# Redesigning a nanobody against a helix-turn-helix domain protein

The target is a helix-turn-helix domain protein from Acidobacteria bacterium ADurb.Bin051.

Target sequence: MTAHLEPWIVTLQAFAGMVDLSHRTIANDLTARDRSRRARWPEFRKVGRRWLTTTDAIRAWHDAIDPASLSPAVARAIERAKAS

Starting nanobody, numbered sequentially: EVQLVESGGGLVQAGDSLRLSCTASGRTDDILATAWFRQAPGKEREFVSVIIPDLDSIDYADSVRGRFSISADSAKNTVYLQMNSLKPEDTAVYYCAVAAMVRLDGLRRPSLYDHWGQGTQVTVSS

A model of the two together, with the target as the first chain:
Amino acid sequence: MTAHLEPWIVTLQAFAGMVDLSHRTIANDLTARDRSRRARWPEFRKVGRRWLTTTDAIRAWHDAIDPASLSPAVARAIERAKAS
Amino acid sequence: EVQLVESGGGLVQAGDSLRLSCTASGRTDDILATAWFRQAPGKEREFVSVIIPDLDSIDYADSVRGRFSISADSAKNTVYLQMNSLKPEDTAVYYCAVAAMVRLDGLRRPSLYDHWGQGTQVTVSS
């Protein structure tokens, strides 16, 4: 039996820091007409003035990419979410 | 880095009102949640209120609900705590704190918050 905890909510700016890119670079992909550019990243939703994602979306994205591309910052954010 | 500056504390009489301000500067573009905590001498730090403006989410501790009101002015990077009908029991150092990552069921926990202000003293005499 696994207790389900609410996912952590993460801003685009915080995620960009995890992958060592400017948030503008990622935002350009998220707003692109080309679906392949949008598919590079975890699922984001625009809420108010912010792009937001979740640790569940980041984990799903991480699990779908080549493990060799995982940054230490992404791994640490996922571990923080598990520990609480 | 983020710096937080609280202001608006002071000495007042029971029944009076005060408005606290928490102004954020530096890397503020990833702040999601801003909360107020308070600590009276000899007591543990206690949750007061939290706001997540982008989600239209606000919460209050039961002891202040109906008397305190939290609001945000995003253009000024400032969060306010309006404290009405103050009681001697409200005497404490009030801290603002911010978080870039949140769990909605963890907003009352101090450990959620990444950066803290230095605090502002509120003293309510009878």

All structures and outcomes here are computed predictions, untested by experiment.

## L32W/D54E/L55W

Binder L32 packs against target I9 and T11, D54 forms a salt bridge with target R50, and L55 grazes target I9, V47 and L52. True or false: L32W/D54E/L55W would cost the binder some binding?

True, predicted binding is lost, and no reliable pose emerges. The tryptophans may be too bulky, or glutamate too long.

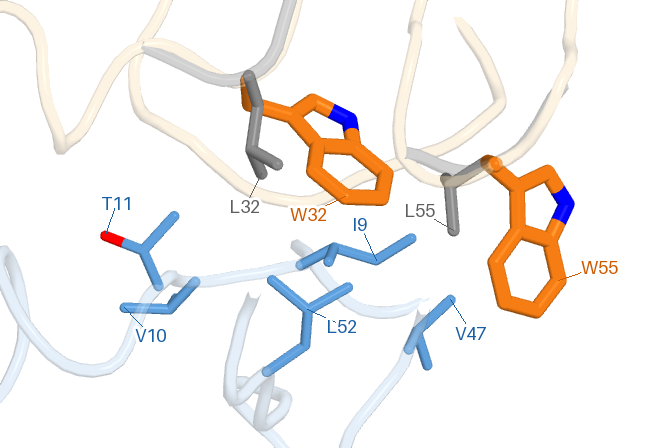
L32W and L55W, overlaid on the parent pose near target I9, T11 and L52, with old side chains gray, new ones orange and target residues blue. Only one of the repeated predictions is pictured each time, with dashes for its possible hydrogen bonds; some don't hold up in repeat predictions, and the text doesn't count them.

## M101P/V102F

In CDR3, M101 rests on target W8 and V10, while V102 packs on target I9 and hydrogen-bonds with it, backbone to backbone. Suppose M101P/V102F were present. Would the binder become poorer?

Yes, it is predicted to be poorer, with no clear placement. Proline may distort the backbone pairing, or phenylalanine crowd it.

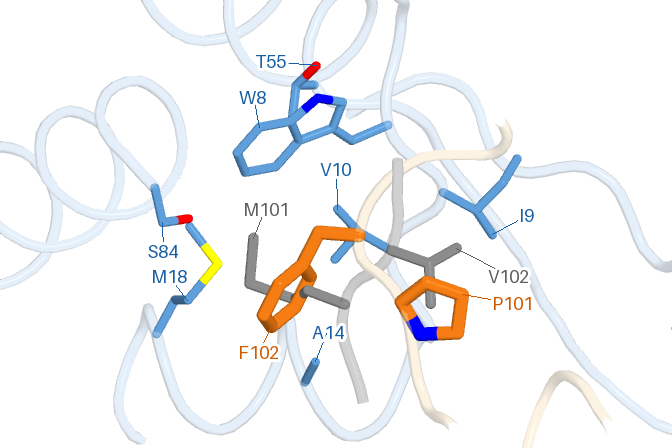
M101P and V102F beside target W8, I9 and V10.

## D30Y/D54Q

Binder D30 brushes target T11, Q13, A14 and R50, and D54 pairs with R50. With D30Y/D54Q, is binding tightened or loosened?

Loosened, by the look of the prediction, which leaves the pose uncertain. Both replacements remove negative charge near the arginine, a plausible cause.

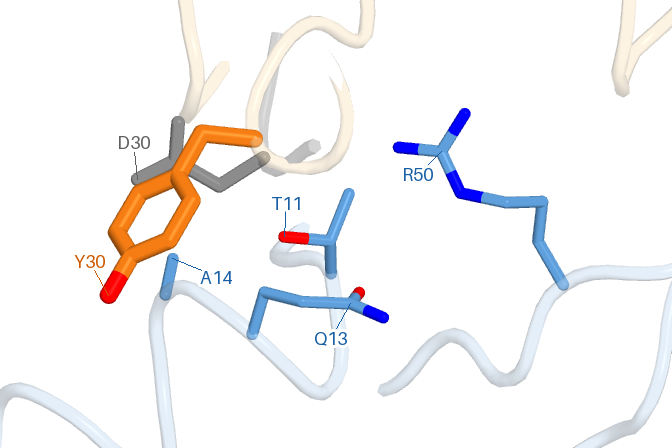
D30Y near target T11, Q13, A14 and R50.

## V102F/D114E

Binder V102 lies along target I9, and D114 forms a salt bridge with target R80. Would V102F/D114E compromise the binder's hold?

Yes, the modelled hold weakens and no dependable pose remains. Since glutamate preserves the charge, the bulky phenylalanine is the likelier culprit.

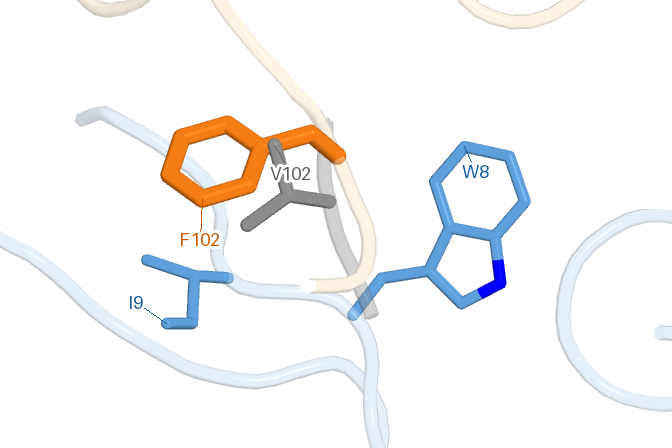
V102F beside target W8 and I9.

## D29S/S111G/D114S

Binder D29 touches target Q13 and bonds through its backbone to target R50. S111 has no steady contact, and D114 pairs with target R80. Is D29S/S111G/D114S a weaker or stronger partner?

Apparently neither, as computed, so the parent sequence stays. S29 keeps the backbone bond, binder D30 takes over against Q13, and G111 and S114 make no lasting contact. The R80 salt bridge seems dispensable.

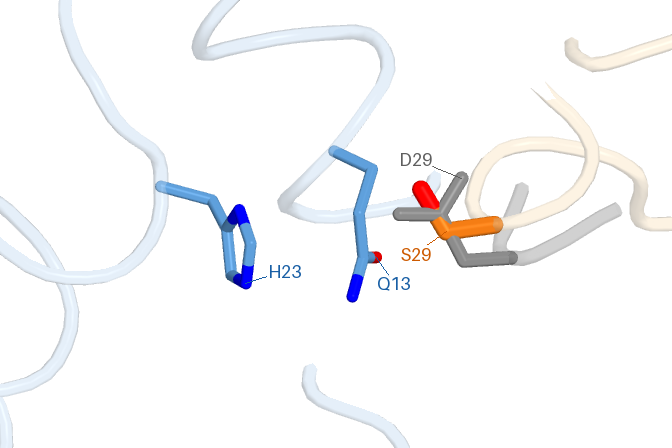
D29S with target Q13 and H23.

## V102Y/R103I

Binder V102 pairs with target I9, while R103 packs on target W8 and bonds to the backbone of target S84. True or false: V102Y/R103I would cost some binding?

True, the prediction worsens and yields no trustworthy pose. Tyrosine may crowd I9, and isoleucine lacks arginine's reach and polar tip.

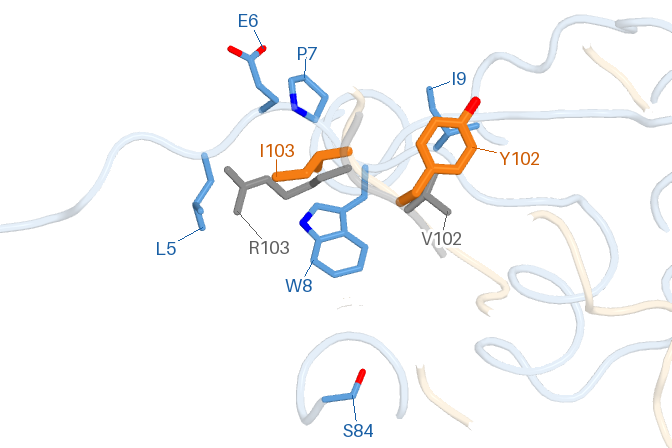
V102Y and R103I near target W8, I9 and S84.

## D54E/L55I/L104K

Binder D54 engages target R50, L55 skims target I9, V47 and L52, and L104 packs on I9. Suppose D54E/L55I/L104K were present. Would the binder become poorer?

Yes, a poorer one is expected, and its position is unresolved. Lysine's charge may suit the hydrophobic I9 badly, though either CDR2 replacement could contribute.

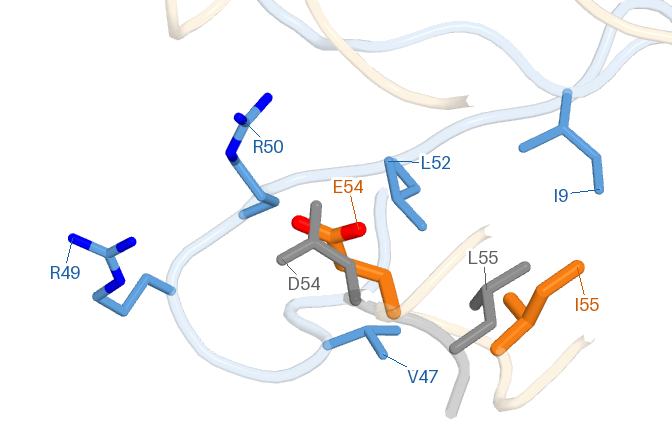
D54E and L55I near target V47, R50 and L52.

## L32F/D105S

Binder L32 sits on target I9 and T11, and D105 lies against target E6. With L32F/D105S, is binding tightened or loosened?

Tightened, the prediction suggests, and this becomes the parent sequence. F32 keeps leucine's contacts and also reaches target L52. S105 hydrogen-bonds to E6 through side chain and backbone, and binder L104 adds a backbone bond to E6, although the D114 salt bridge disappears. Fuller hydrophobic packing and relief of repulsion between acids could both help.

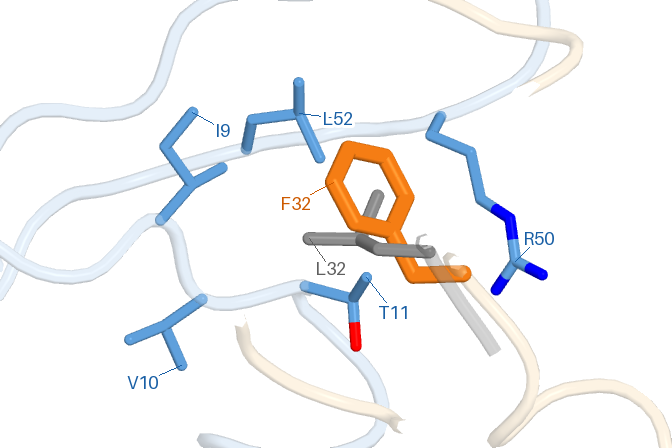
L32F against target I9, T11 and L52.

## D54Q/V102I

Binder D54 now forms salt bridges with target R49 and R50, and V102 still pairs with target I9. Would D54Q/V102I compromise the hold?

Yes, severely in the prediction, with no convincing pose. Glutamine cannot form salt bridges, and even isoleucine's modest extra bulk may matter.

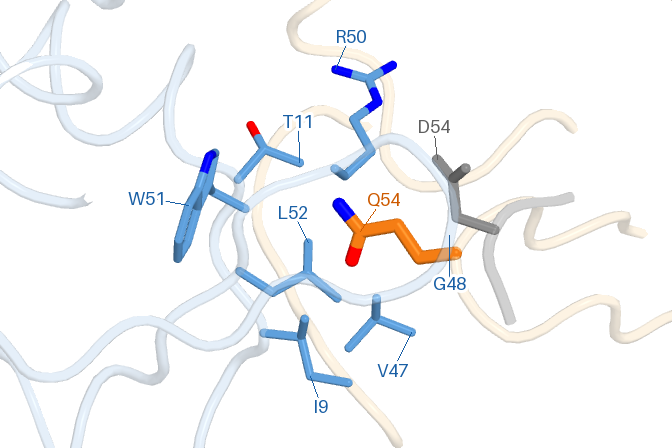
D54Q overlaid on the parent pose near target V47, G48 and R50.

## I31E/R103K

Binder I31 bonds through its backbone to target R50. R103 packs on target E6 and W8 and bonds to the E6 backbone. Is I31E/R103K a weaker or stronger partner?

Stronger, it appears from the modelling, and it becomes the parent sequence. E31 keeps the backbone bond, while K103 keeps the packing but loses the hydrogen bond. Binder F32 gains contact with R50, and A100 a backbone bond to target T11. The benefit may lie in this resettling of neighbors.

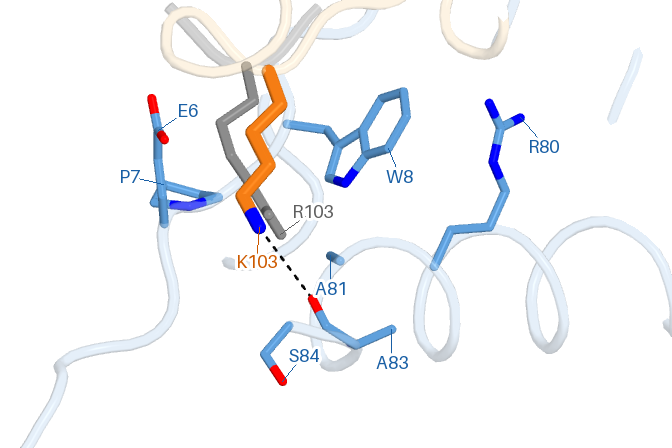
R103K beside target E6, P7 and W8.

## D29G/E31V/A100S

Binder D29 touches target Q13, while the backbones of E31 and A100 bond to target R50 and T11, respectively. True or false: D29G/E31V/A100S would cost some binding?

False; it gains predicted binding and becomes the parent sequence. G29 trades Q13 for a backbone bond to R50, and V31 retains its own. S100 still bonds to T11, though no longer backbone to backbone, and binder F32 leaves R50. Glycine may let CDR1 settle more easily, but the contacts do not clearly explain the gain.

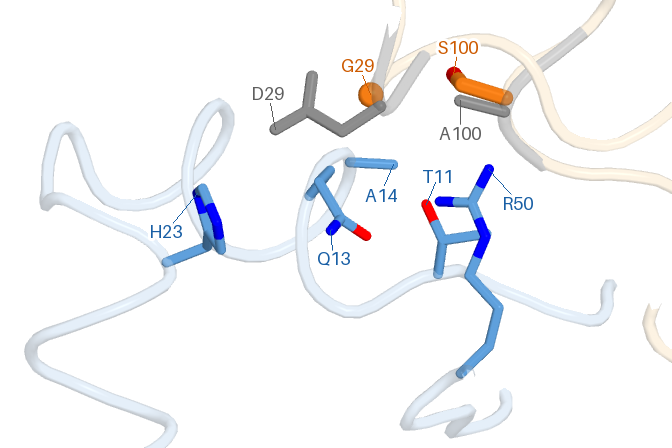
D29G and A100S near target T11, Q13 and R50.

## F32H/V102M

Binder F32 covers target I9, T11 and L52, and V102 pairs with the I9 backbone. Suppose F32H/V102M were present. Would the binder become poorer?

Yes, far poorer as computed, without a credible pose. Histidine may be too polar for this patch, or methionine too long.

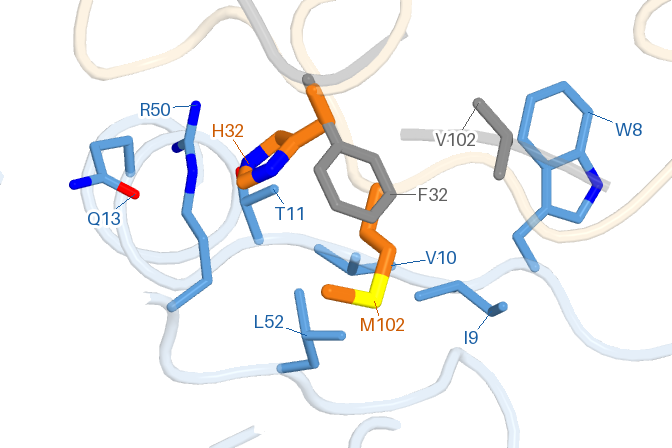
F32H and V102M overlaid on the parent pose near target I9, T11 and L52.

## D54S/L55M

Binder D54 pairs with target R50 and bonds to the backbone of target R49, while L55 grazes target V47 and L52. With D54S/L55M, is binding tightened or loosened?

Greatly loosened, judging by the prediction, and the placement is uncertain. Losing aspartate's charge seems likelier to matter than exchanging a peripheral hydrophobic residue.

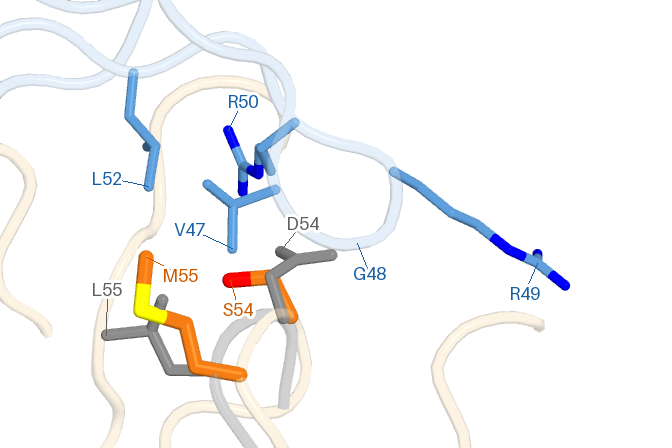
D54S and L55M overlaid on the parent pose near target V47, R49, R50 and L52.

## F32V/M101Y

Binder F32 packs on target I9, T11 and L52, and M101 on target W8, V10 and M18. Would F32V/M101Y compromise the hold?

Yes, the expected hold drops sharply and no firm pose is found. Valine may underfill one patch, while rigid tyrosine may fit the other less well than flexible methionine.

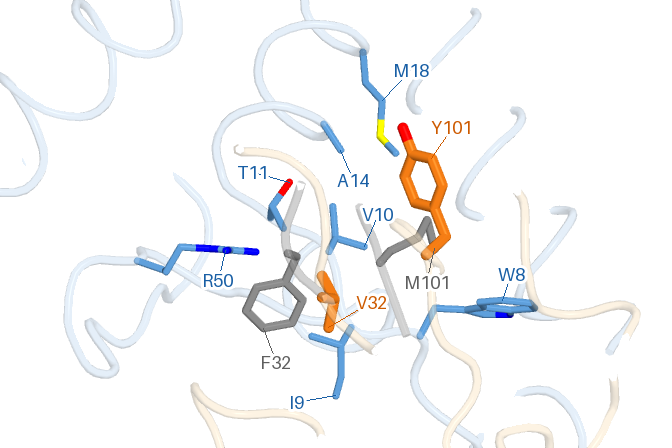
F32V and M101Y near target W8, I9, V10, T11 and M18.

## V31E/S105K

Binder V31 bonds through its backbone to target R50, and S105 hydrogen-bonds to target E6. Is V31E/S105K a weaker or stronger partner?

Much weaker, it appears from the prediction, with no settled pose. An earlier parent sequence accommodated E31, so suspicion falls on lysine: despite its complementary charge, it may be too long to reproduce serine's bonds.

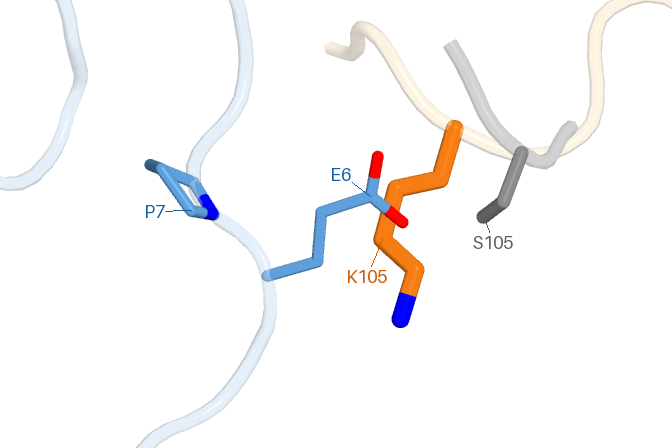
S105K overlaid on the parent pose beside target E6 and P7.

## F32Y/K103R/S105A

Binder F32 contacts target I9, T11 and L52, K103 rests on target E6 and W8, and S105 bonds to E6. True or false: F32Y/K103R/S105A would cost some binding?

True, much of the predicted binding is lost, and the pose becomes unreliable. Arginine was tolerated earlier, which points toward the hydroxyl added at 32 or the one removed at 105.

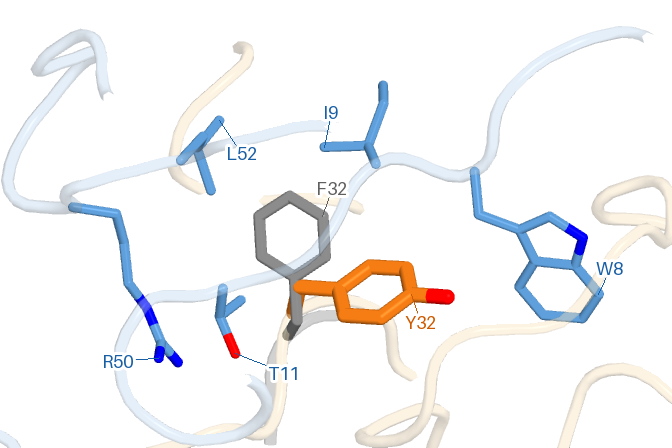
F32Y overlaid on the parent pose near target I9, T11 and L52.

## L55W/V102F

Binder L55 lightly touches target V47 and L52, and V102 pairs with target I9. Suppose L55W/V102F were present. Would the binder become poorer?

Yes, it is modelled as far poorer, with no clear docking position. Both replacements featured in earlier losses, and either ring may be too large.

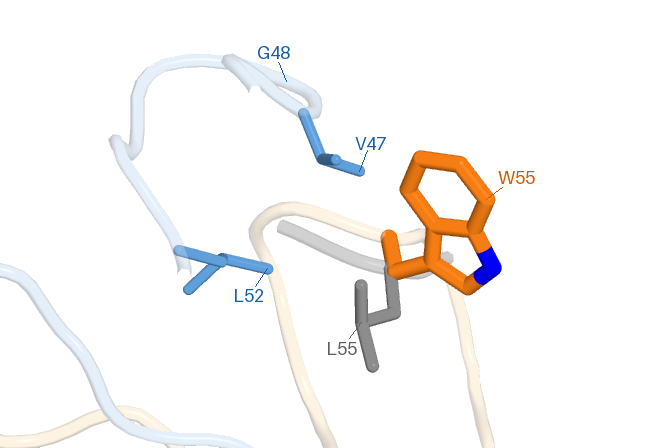
L55W overlaid on the parent pose near target V47, G48 and L52.

## F32Y/D54Y

Binder F32 lies on target I9, T11 and L52, and D54 engages target R49 and R50. With F32Y/D54Y, is binding tightened or loosened?

Loosened greatly, by the look of the prediction, with no dependable pose. Tyrosine at 54 cannot supply the salt bridge, and at 32 it may bury a hydroxyl unfavorably.

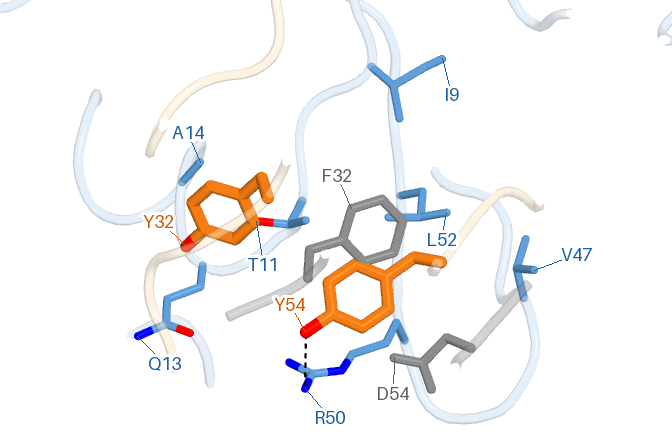
F32Y and D54Y near target I9, T11, R50 and L52.

## What the target wants from a binder

The best design carries D29G/I31V/L32F/A100S/R103K/D105S. Its predicted binding is far better than the starting nanobody's, with moderate confidence in the interface.

Final sequence: EVQLVESGGGLVQAGDSLRLSCTASGRTGDVFATAWFRQAPGKEREFVSVIIPDLDSIDYADSVRGRFSISADSAKNTVYLQMNSLKPEDTAVYYCAVASMVKLSGLRRPSLYDHWGQGTQVTVSS

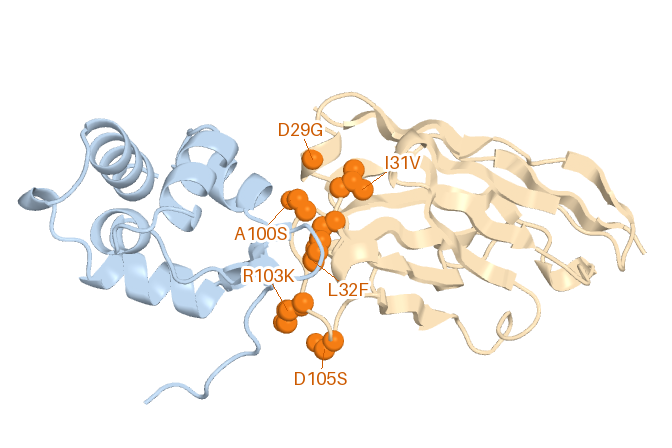
The final complex, with the target pale blue, the binder pale orange and side chains changed from the start as orange spheres.

The predictions favor CDR3 lying along the target from E6 to T11, with backbone bonds from binder positions 100, 102, 104 and 105. They favor flexible, hydrophobic M101 against target W8, V10 and M18, compact V102 and hydrophobic L104 at target I9, and small, polar S105 at target E6. Binder K103 and L112 add packing on W8.

Elsewhere, they favor binder F32 on target I9, T11 and L52, and the short, acidic D54 at target R50. Binder G29 and V31 also reach R50, through their backbones.

Every design that replaces D54, L55, M101 or V102 is predicted to bind worse. Replacements always come in groups, so individual blame remains an inference, but the predictions argue against extra bulk at 55 or 102, polar rings or a small side chain at 32, lysine at 104 or 105, and giving up aspartate at 54.